Fitting a nanobody to the surface of TonB

The nanobody covered a largely hydrophobic surface on the energy transducer TonB from Prosthecochloris, made up of the end of a helix, the proline-rich loop after it and the neighboring strands. All structures and outcomes here were computed, not measured, with each effect judged by comparing predicted interfaces.

Target sequence: MEHQKYYPRMAKRLSHEGVVHLKLVIAANGSIAELKLLMSSGYSSLDNAALEAVKKAAPFPDPQGYDRKDIALTIPLSYSLY

Starting nanobody: QVQLQESGGGLVQAGGSLRLSCAASGHISSIKIMGWFRQAPGKEREFVGAIRLGSGKTSYADSVKDRFTISRDNAKNTVYLEMNNLKPEDTAVYYCAAAKLNISYSTFAILYNYWGQGTQVTVSS

Co-folded model of the target and the binder:
């Protein structure tokens, strides 16, 4: 298994796993216009890690210029020790 | 910060095979997913397939499932797209992409932070 550096240390120690569902709205310039938790994984450590991971991944540039409008997505971030 | 370089494109007859390579360099420790997209003239860029670098799990668009295979060489920071039984409909510019997010599915181009310049694949009938 590859490194799981994105995994919160406490959640890794306690073997917490789950999927965090987030609403993400990306503005035309690639910045985050909205980010919120839609469905908890059941563990706050994983939920917070997912929110932080999205914040750190920004900006989301679109070099092809697909759309000048905000893009709304529901994204699942999976946390699995396997 | 991350550079992606595709290679291996070209002209191939229908039914043939071709293997594309994508070498990643720069701040590669931040990347969680590498994927392939393609764009035919006049069409939007579409998802082909992706590999999660942590688990090695792959996913593919339905149109290429069972014909295309993604693999990787972690020592060379390179992913491959092996394309078999090629069809004229596979003709496109193929782009390698990399994402910092480790999402459950990786079909949305907007979520990929880094993109290669593309390599042309032409499948003649």
């Amino acid at each position: 298994m590859e490194h799981q550096k994105y995994y919160p240390r406490m959640a890794k120690r306690l073997s917490h796993e789950g999927v965090v569902h987030l609403k993400l709205v990306i503005a035309a310039n690639g910045s985050i216009a909205e980010l919120k938790l839609l469905m908890s994984s059941g563990y706050s450590s994983l939920d917070n890690a997912a929110l932080e991971a999205v914040k750190k991944a920004a900006p989301f540039p679109d070099p092809q210029g697909y759309d000048r409008k905000d893009i709304a997505l529901t994204i699942p971030l999976s946390y699995s020790l396997y | 910060q991350v550079q992606l370089q595709e290679s291996g494109g070209g002209l191939v007859q229908a039914g043939g095979s071709l293997r594309l390579s994508c070498a990643a360099s720069g701040h590669i420790s931040s990347i969680k997913i590498m994927g392939w997209f393609r764009q035919a003239p006049g069409k939007e860029r579409e998802f082909v397939g992706a590999i999660r670098l942590g688990s090695g799990k792959t996913s593919y668009a339905d149109s290429v499932k069972d014909r295309f295979t993604i693999s990787r060489d972690n020592a060379k920071n390179t992913v491959y797209l092996e394309m078999n039984n090629l069809k004229p409909e596979d003709t496109a510019v193929y782009y390698c992409a990399a994402a910092k997010l480790n999402i459950s599915y990786s079909t949305f181009a907007i979520l990929y932070n880094y993109w290669g310049q593309g390599t042309q694949v032409t499948v003649s009938s």

With residues numbered sequentially along each chain, the binder's Leu101 lay against target Ala53, Val54, Ala57 and Phe60, and its Leu111 against target Phe60 and Leu73. Binder Asn113 hydrogen-bonded to the target backbone at Ala57 and Pro59. All three belonged to the CDR3 loop. Each variant was built on the current lead, initially this design.

The predicted verdict on L53F/K100Y/F108N/L111R was far weaker binding. The variant could not be placed reliably on TonB. In CDR3, Phe108 and Leu111 had both rested on target Leu73, so polar replacements plausibly suited that greasy patch poorly, though the four edits could not be separated.

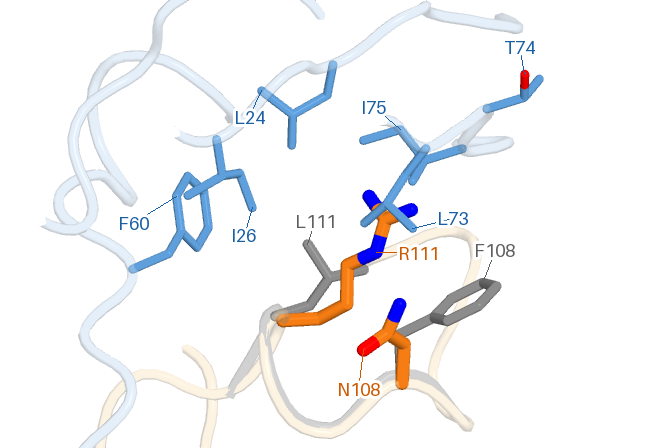
L111R and F108N overlaid on the earlier pose near target Phe60 and Leu73, with old side chains gray, new ones orange and target residues blue. Here and below, any dashes link polar atoms that lie close in one sampled model; some don't hold up in repeat predictions, and the text doesn't count them.

Next to the current lead, G54R/N102D/F108L/Y112I was predicted to bind better, and it took over. The pose shifted: binder Asp102 met target Met1, Asn113 gained target Phe60, and framework Trp115 hydrogen-bonded to the backbone of target Pro61. Binder position 108 let go of target Leu73, among other losses. No single edit could claim the gain.

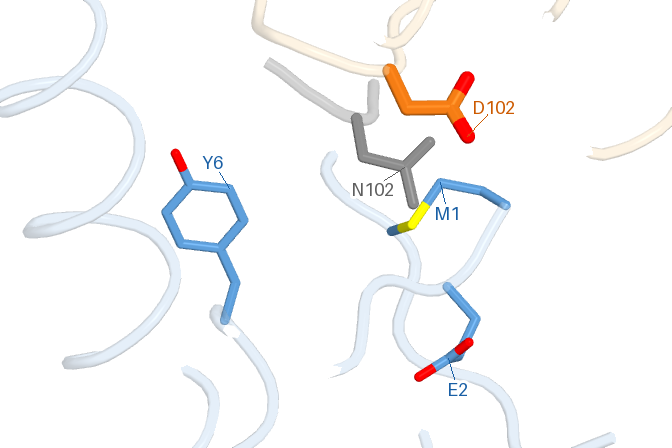
N102D beside target Met1, Glu2 and Tyr6.

In modelled binding, D102G/T107W was severely impaired. The larger Trp107 in CDR3 added target Thr74 to an existing contact with Leu73, but Gly102 lost target Met1, and framework Gln39 lost a hydrogen bond to target Gln64.

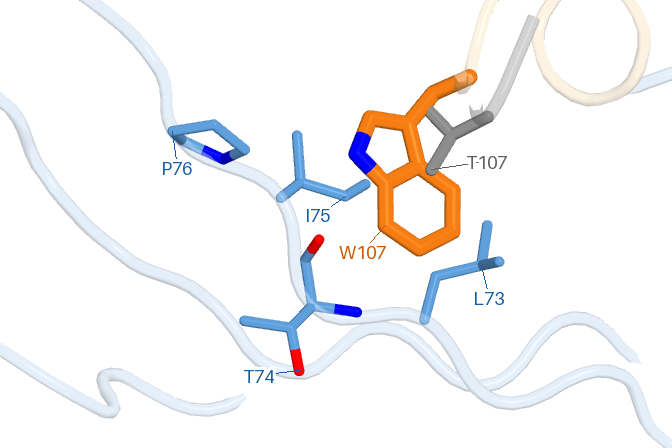
T107W beside target Leu73, Thr74, Ile75 and Pro76.

With R54S/D102G/I103W/L111F in place, the binder was expected to hold TonB far more loosely. No dependable pose emerged. Binder Leu111 had been nestled against target Phe60, Leu73 and Ile75, where a rigid ring might fit badly, but the other edits could also have been responsible.

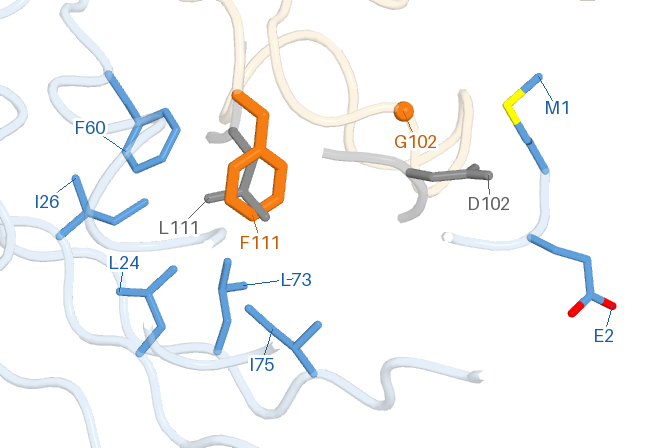
L111F and D102G with target Met1, Phe60, Leu73 and Ile75.

L111G destabilized the predicted complex. Without a side chain, this CDR3 position gave up target Phe60, Leu73 and Ile75 and only grazed Pro61. The pose moved and other contacts fell away, including binder Leu101 on target Ala53, suggesting that the leucine helped seat the whole loop.

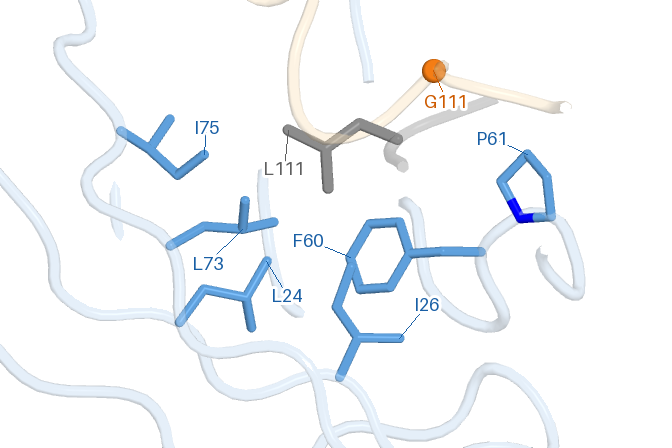
L111G near target Phe60, Pro61, Leu73 and Ile75.

For N113D, the computed verdict was much worse binding. The model found no convincing pose. Asparagine's amide can donate hydrogen bonds to backbone carbonyls, such as those of target Ala57 and Pro59. Aspartate has nearly the same shape but offers a negative charge and no donor, a likely mismatch here.

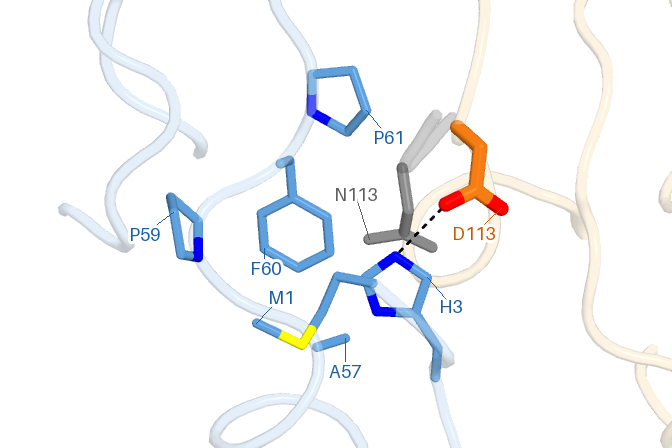
N113D near target Ala57, Pro59, Phe60 and Pro61.

Compared with the current lead, L111V was predicted to bind worse. Binder Val111 kept target Phe60 but no longer reached Leu73 or Ile75. Hydrophobicity alone was apparently insufficient, since spanning the target's loop and strand seemed to take leucine's extra length.

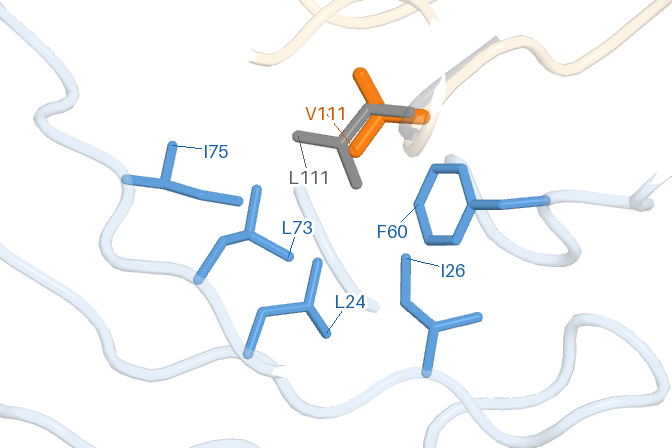
L111V near target Phe60, Leu73 and Ile75.

Binding-wise, K100Y/L101I/L111F/N113S was heavily impaired in the prediction. Its placement was uncertain. The edits altered the CDR3 residues that had gripped the target helix and surrounded target Phe60, so changed packing, the loss of the binder's Asn113 amide, or both could have been at fault.

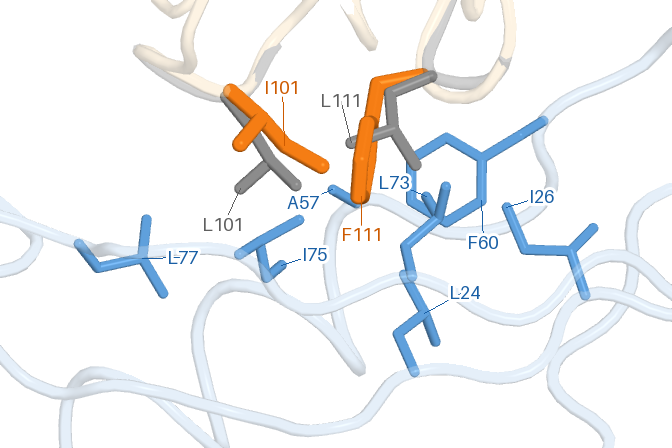
L111F and L101I overlaid on the earlier pose near target Ala57, Phe60 and Leu73.

Once I110F was introduced, the binder was predicted to hold TonB more tightly, and this became the current lead. In CDR3, Ile110 had contacted target Ile71, whereas Phe110 covered Leu73 as well. The broad ring probably suited these aliphatic strand residues. Binder Asp102 lost target Met1, suggesting that contact was dispensable.

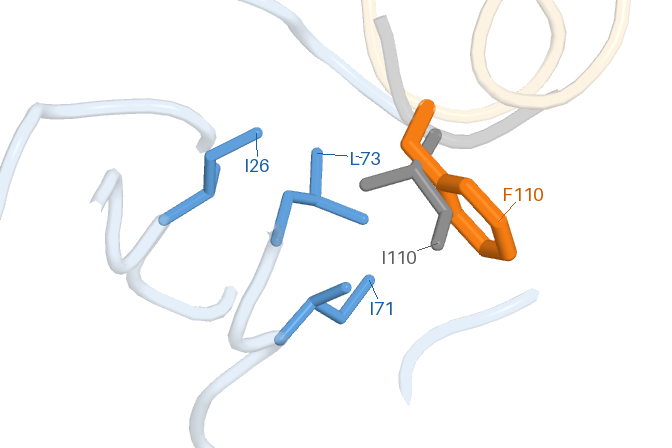
I110F beside target Ile26, Ile71 and Leu73.

R54G left the modelled complex about as stable as before. Neither arginine nor glycine at this CDR2 position made a lasting target contact, which fit the neutral result. The current lead kept Arg54.

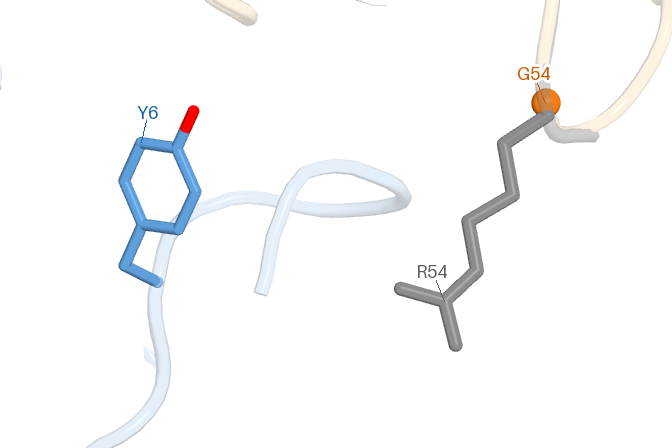
R54G with target Tyr6.

The verdict on F110W was weaker predicted binding. Binder Trp110 retained target Ile71 and Leu73 and added Pro63 and Tyr66. However, framework Gln39 and Trp115 lost their hydrogen bonds to the target loop, and binder Asn113 left target Phe60. The bigger ring may have gained its contacts at its neighbors' expense.

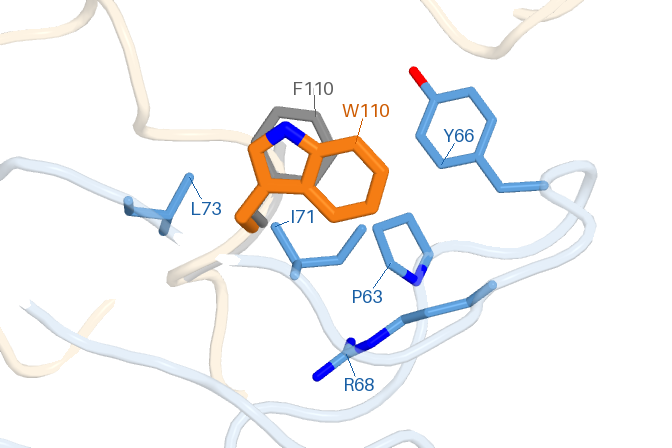
F110W among target Pro63, Tyr66, Ile71 and Leu73.

Against the current lead, I103N was predicted to bind far worse. It yielded no trustworthy pose. Ile103 in CDR3 had only brushed target Ile75, so its contacts did not explain the drop. It may have helped shape the binder's own loop.

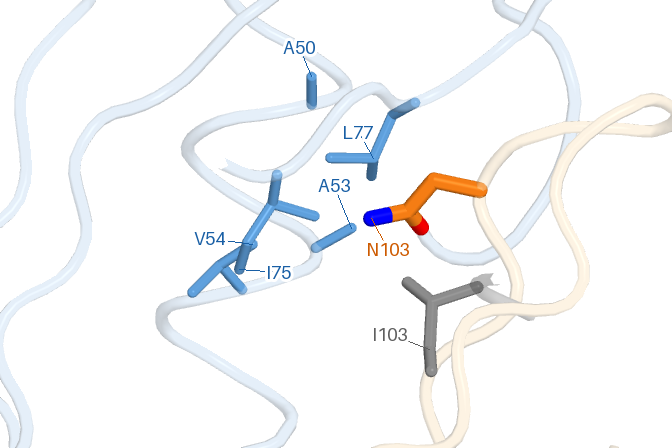
I103N overlaid on the earlier pose near target Val54, Ile75 and Leu77.

In computed binding, F110Y was essentially unchanged. Binder Tyr110 covered target Ile71 and Leu73 just as phenylalanine had, suggesting that the ring did the work and the hydroxyl added little. Phe110 stayed.

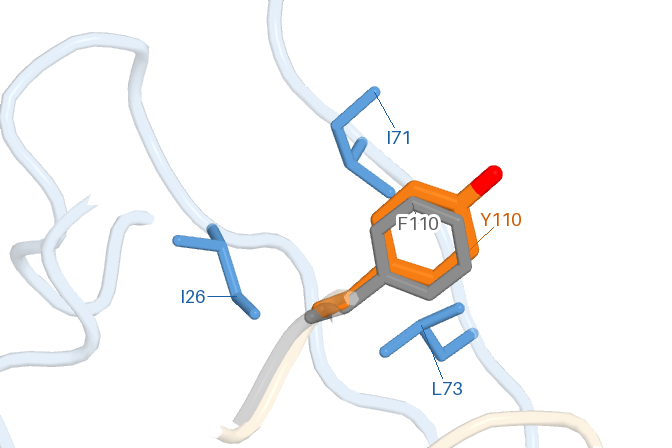
F110Y beside target Ile26, Ile71 and Leu73.

Carrying I28T/I103L/F110V/I112Y, the binder was expected to bind much more loosely. Its Leu103 gained packing against target Ile75 and Leu77, but Val110 traded target Leu73 for Ile26. Binder Leu111, Asn113 and Trp115 also lost their respective contacts with target Ile75, Phe60 and Pro61. These central losses seemed to outweigh the gains.

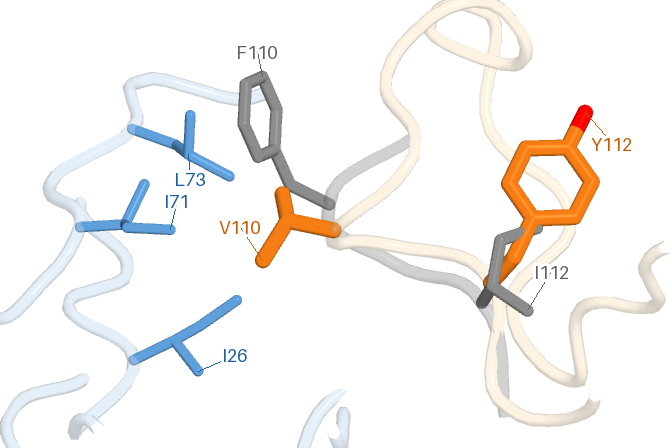
F110V and I112Y with target Ile26, Ile71 and Leu73.

N113I strongly destabilized the predicted complex. The binder had no well-defined position on TonB. Isoleucine's side chain cannot hydrogen-bond to the backbone of target Ala57 and Pro59, so this result, like the aspartate one, pointed to the value of the amide.

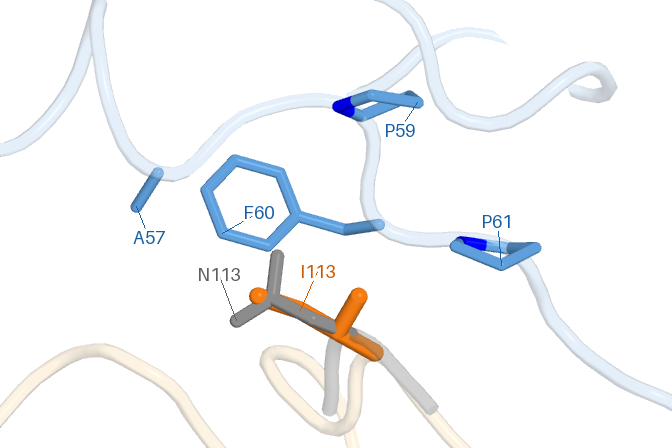
N113I near target Ala57, Pro59, Phe60 and Pro61.

For F110V/N113V, the modelled verdict was worse binding. Binder Val110 still touched target Ile71 and Leu73, and Val113 kept target Phe60, but the backbone hydrogen bonds from position 113 vanished. That again fit a role for the amide, although the contacts did not explain why this pair suffered less than N113I.

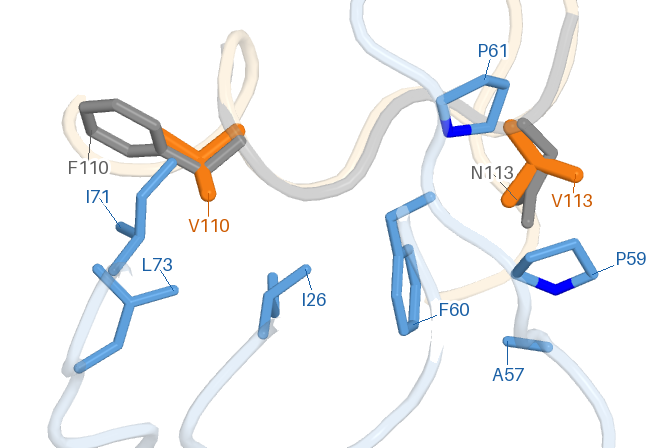
F110V and N113V with target Ala57, Pro59, Phe60, Ile71 and Leu73.

Set beside the current lead, S30D/K100W/L111F/I112Y bound far worse in the prediction. No reliable arrangement was found. Three aromatic side chains entered CDR3, including at positions facing target Ala57 and Phe60, and may have crowded the interface. As before, the effect of L111F was not isolated.

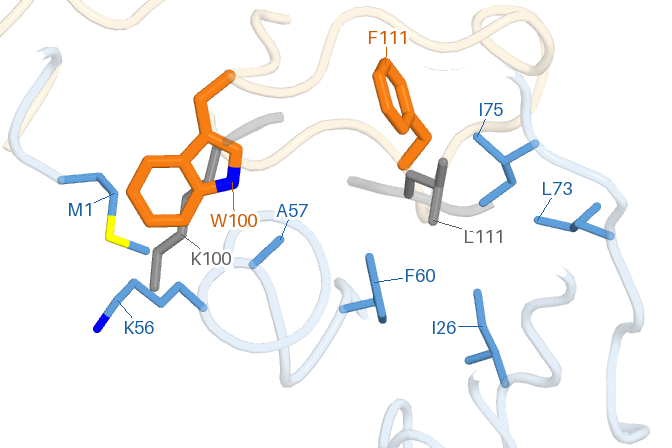
L111F and K100W with target Lys56, Ala57, Phe60 and Leu73.

As for S30I/L101Q, predicted binding was sharply impaired. The pose was unresolved. Ser30 in CDR1 had only skimmed target Lys5, whereas binder Leu101 had sat against target Ala53, Val54, Ala57 and Phe60. A polar glutamine in that hydrophobic patch was the likelier cause.

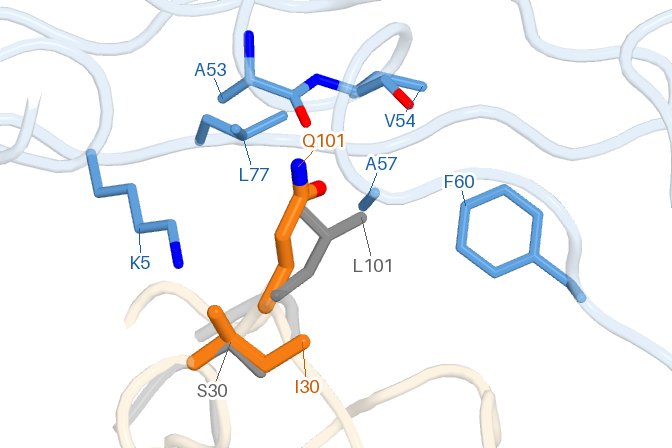
L101Q and S30I overlaid on the earlier pose near target Lys5, Ala53, Val54, Ala57 and Phe60.

With M34V/T107H, the binder was predicted to bind more tightly, and the variant became the current lead. In CDR3, Thr107 had scarcely reached target Thr74, while His107 hydrogen-bonded to its backbone and leaned on Ile75. Binder Arg54 also gained target His3. Position 34 in CDR1 made no persistent target contact either way, so histidine was the likelier contributor, though an indirect effect of valine remained possible.

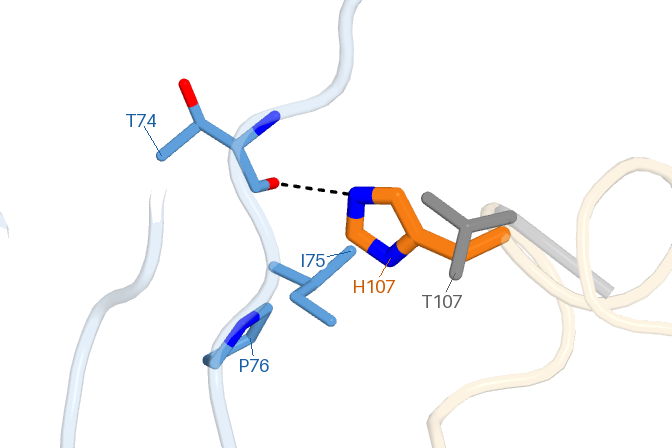
T107H beside target Thr74, Ile75 and Pro76.

That variant was the best overall, carrying M34V/G54R/N102D/T107H/F108L/I110F/Y112I, and its predicted binding was far better than the starting design's.

Final nanobody: QVQLQESGGGLVQAGGSLRLSCAASGHISSIKIVGWFRQAPGKEREFVGAIRLRSGKTSYADSVKDRFTISRDNAKNTVYLEMNNLKPEDTAVYYCAAAKLDISYSHLAFLINYWGQGTQVTVSS

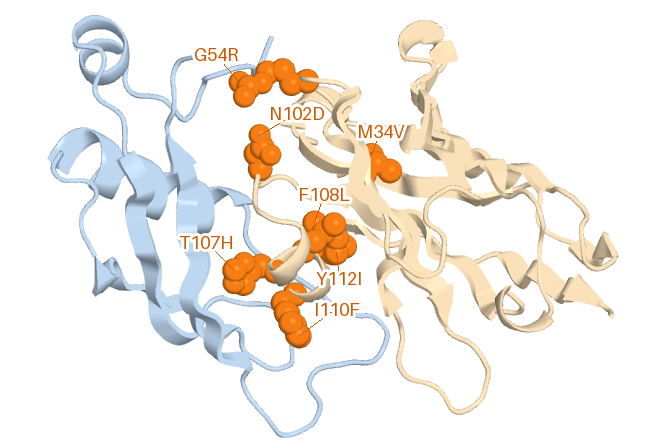
The final complex, with TonB pale blue, the binder pale orange and side chains that differ from the start as orange spheres.

On this surface, the predictions favored hydrophobic CDR3 side chains of closely matched size. That meant leucine at binder position 101 against the target helix and Phe60, leucine at 111 bridging target Phe60 and Leu73, and phenylalanine or tyrosine at 110 over target Ile71 and Leu73. Around this core they favored hydrogen bonds to the target backbone, from Asn113 to Ala57 and Pro59, from Trp115 to Pro61, and probably from His107 to Thr74. The binder's framework completed the site, with Gln39 bonded to target Gln64 and Arg45 forming a salt bridge with target Asp62.

The predictions disfavored shortening binder Leu111, enlarging position 110 to tryptophan, replacing Asn113 and swapping Ile103 for asparagine. Polar residues at 101 or 111 and phenylalanine at 111 also looked risky, though they appeared only alongside other edits. Extra contacts were no guarantee of a predicted gain, particularly when hydrogen bonds to the target loop were lost in exchange.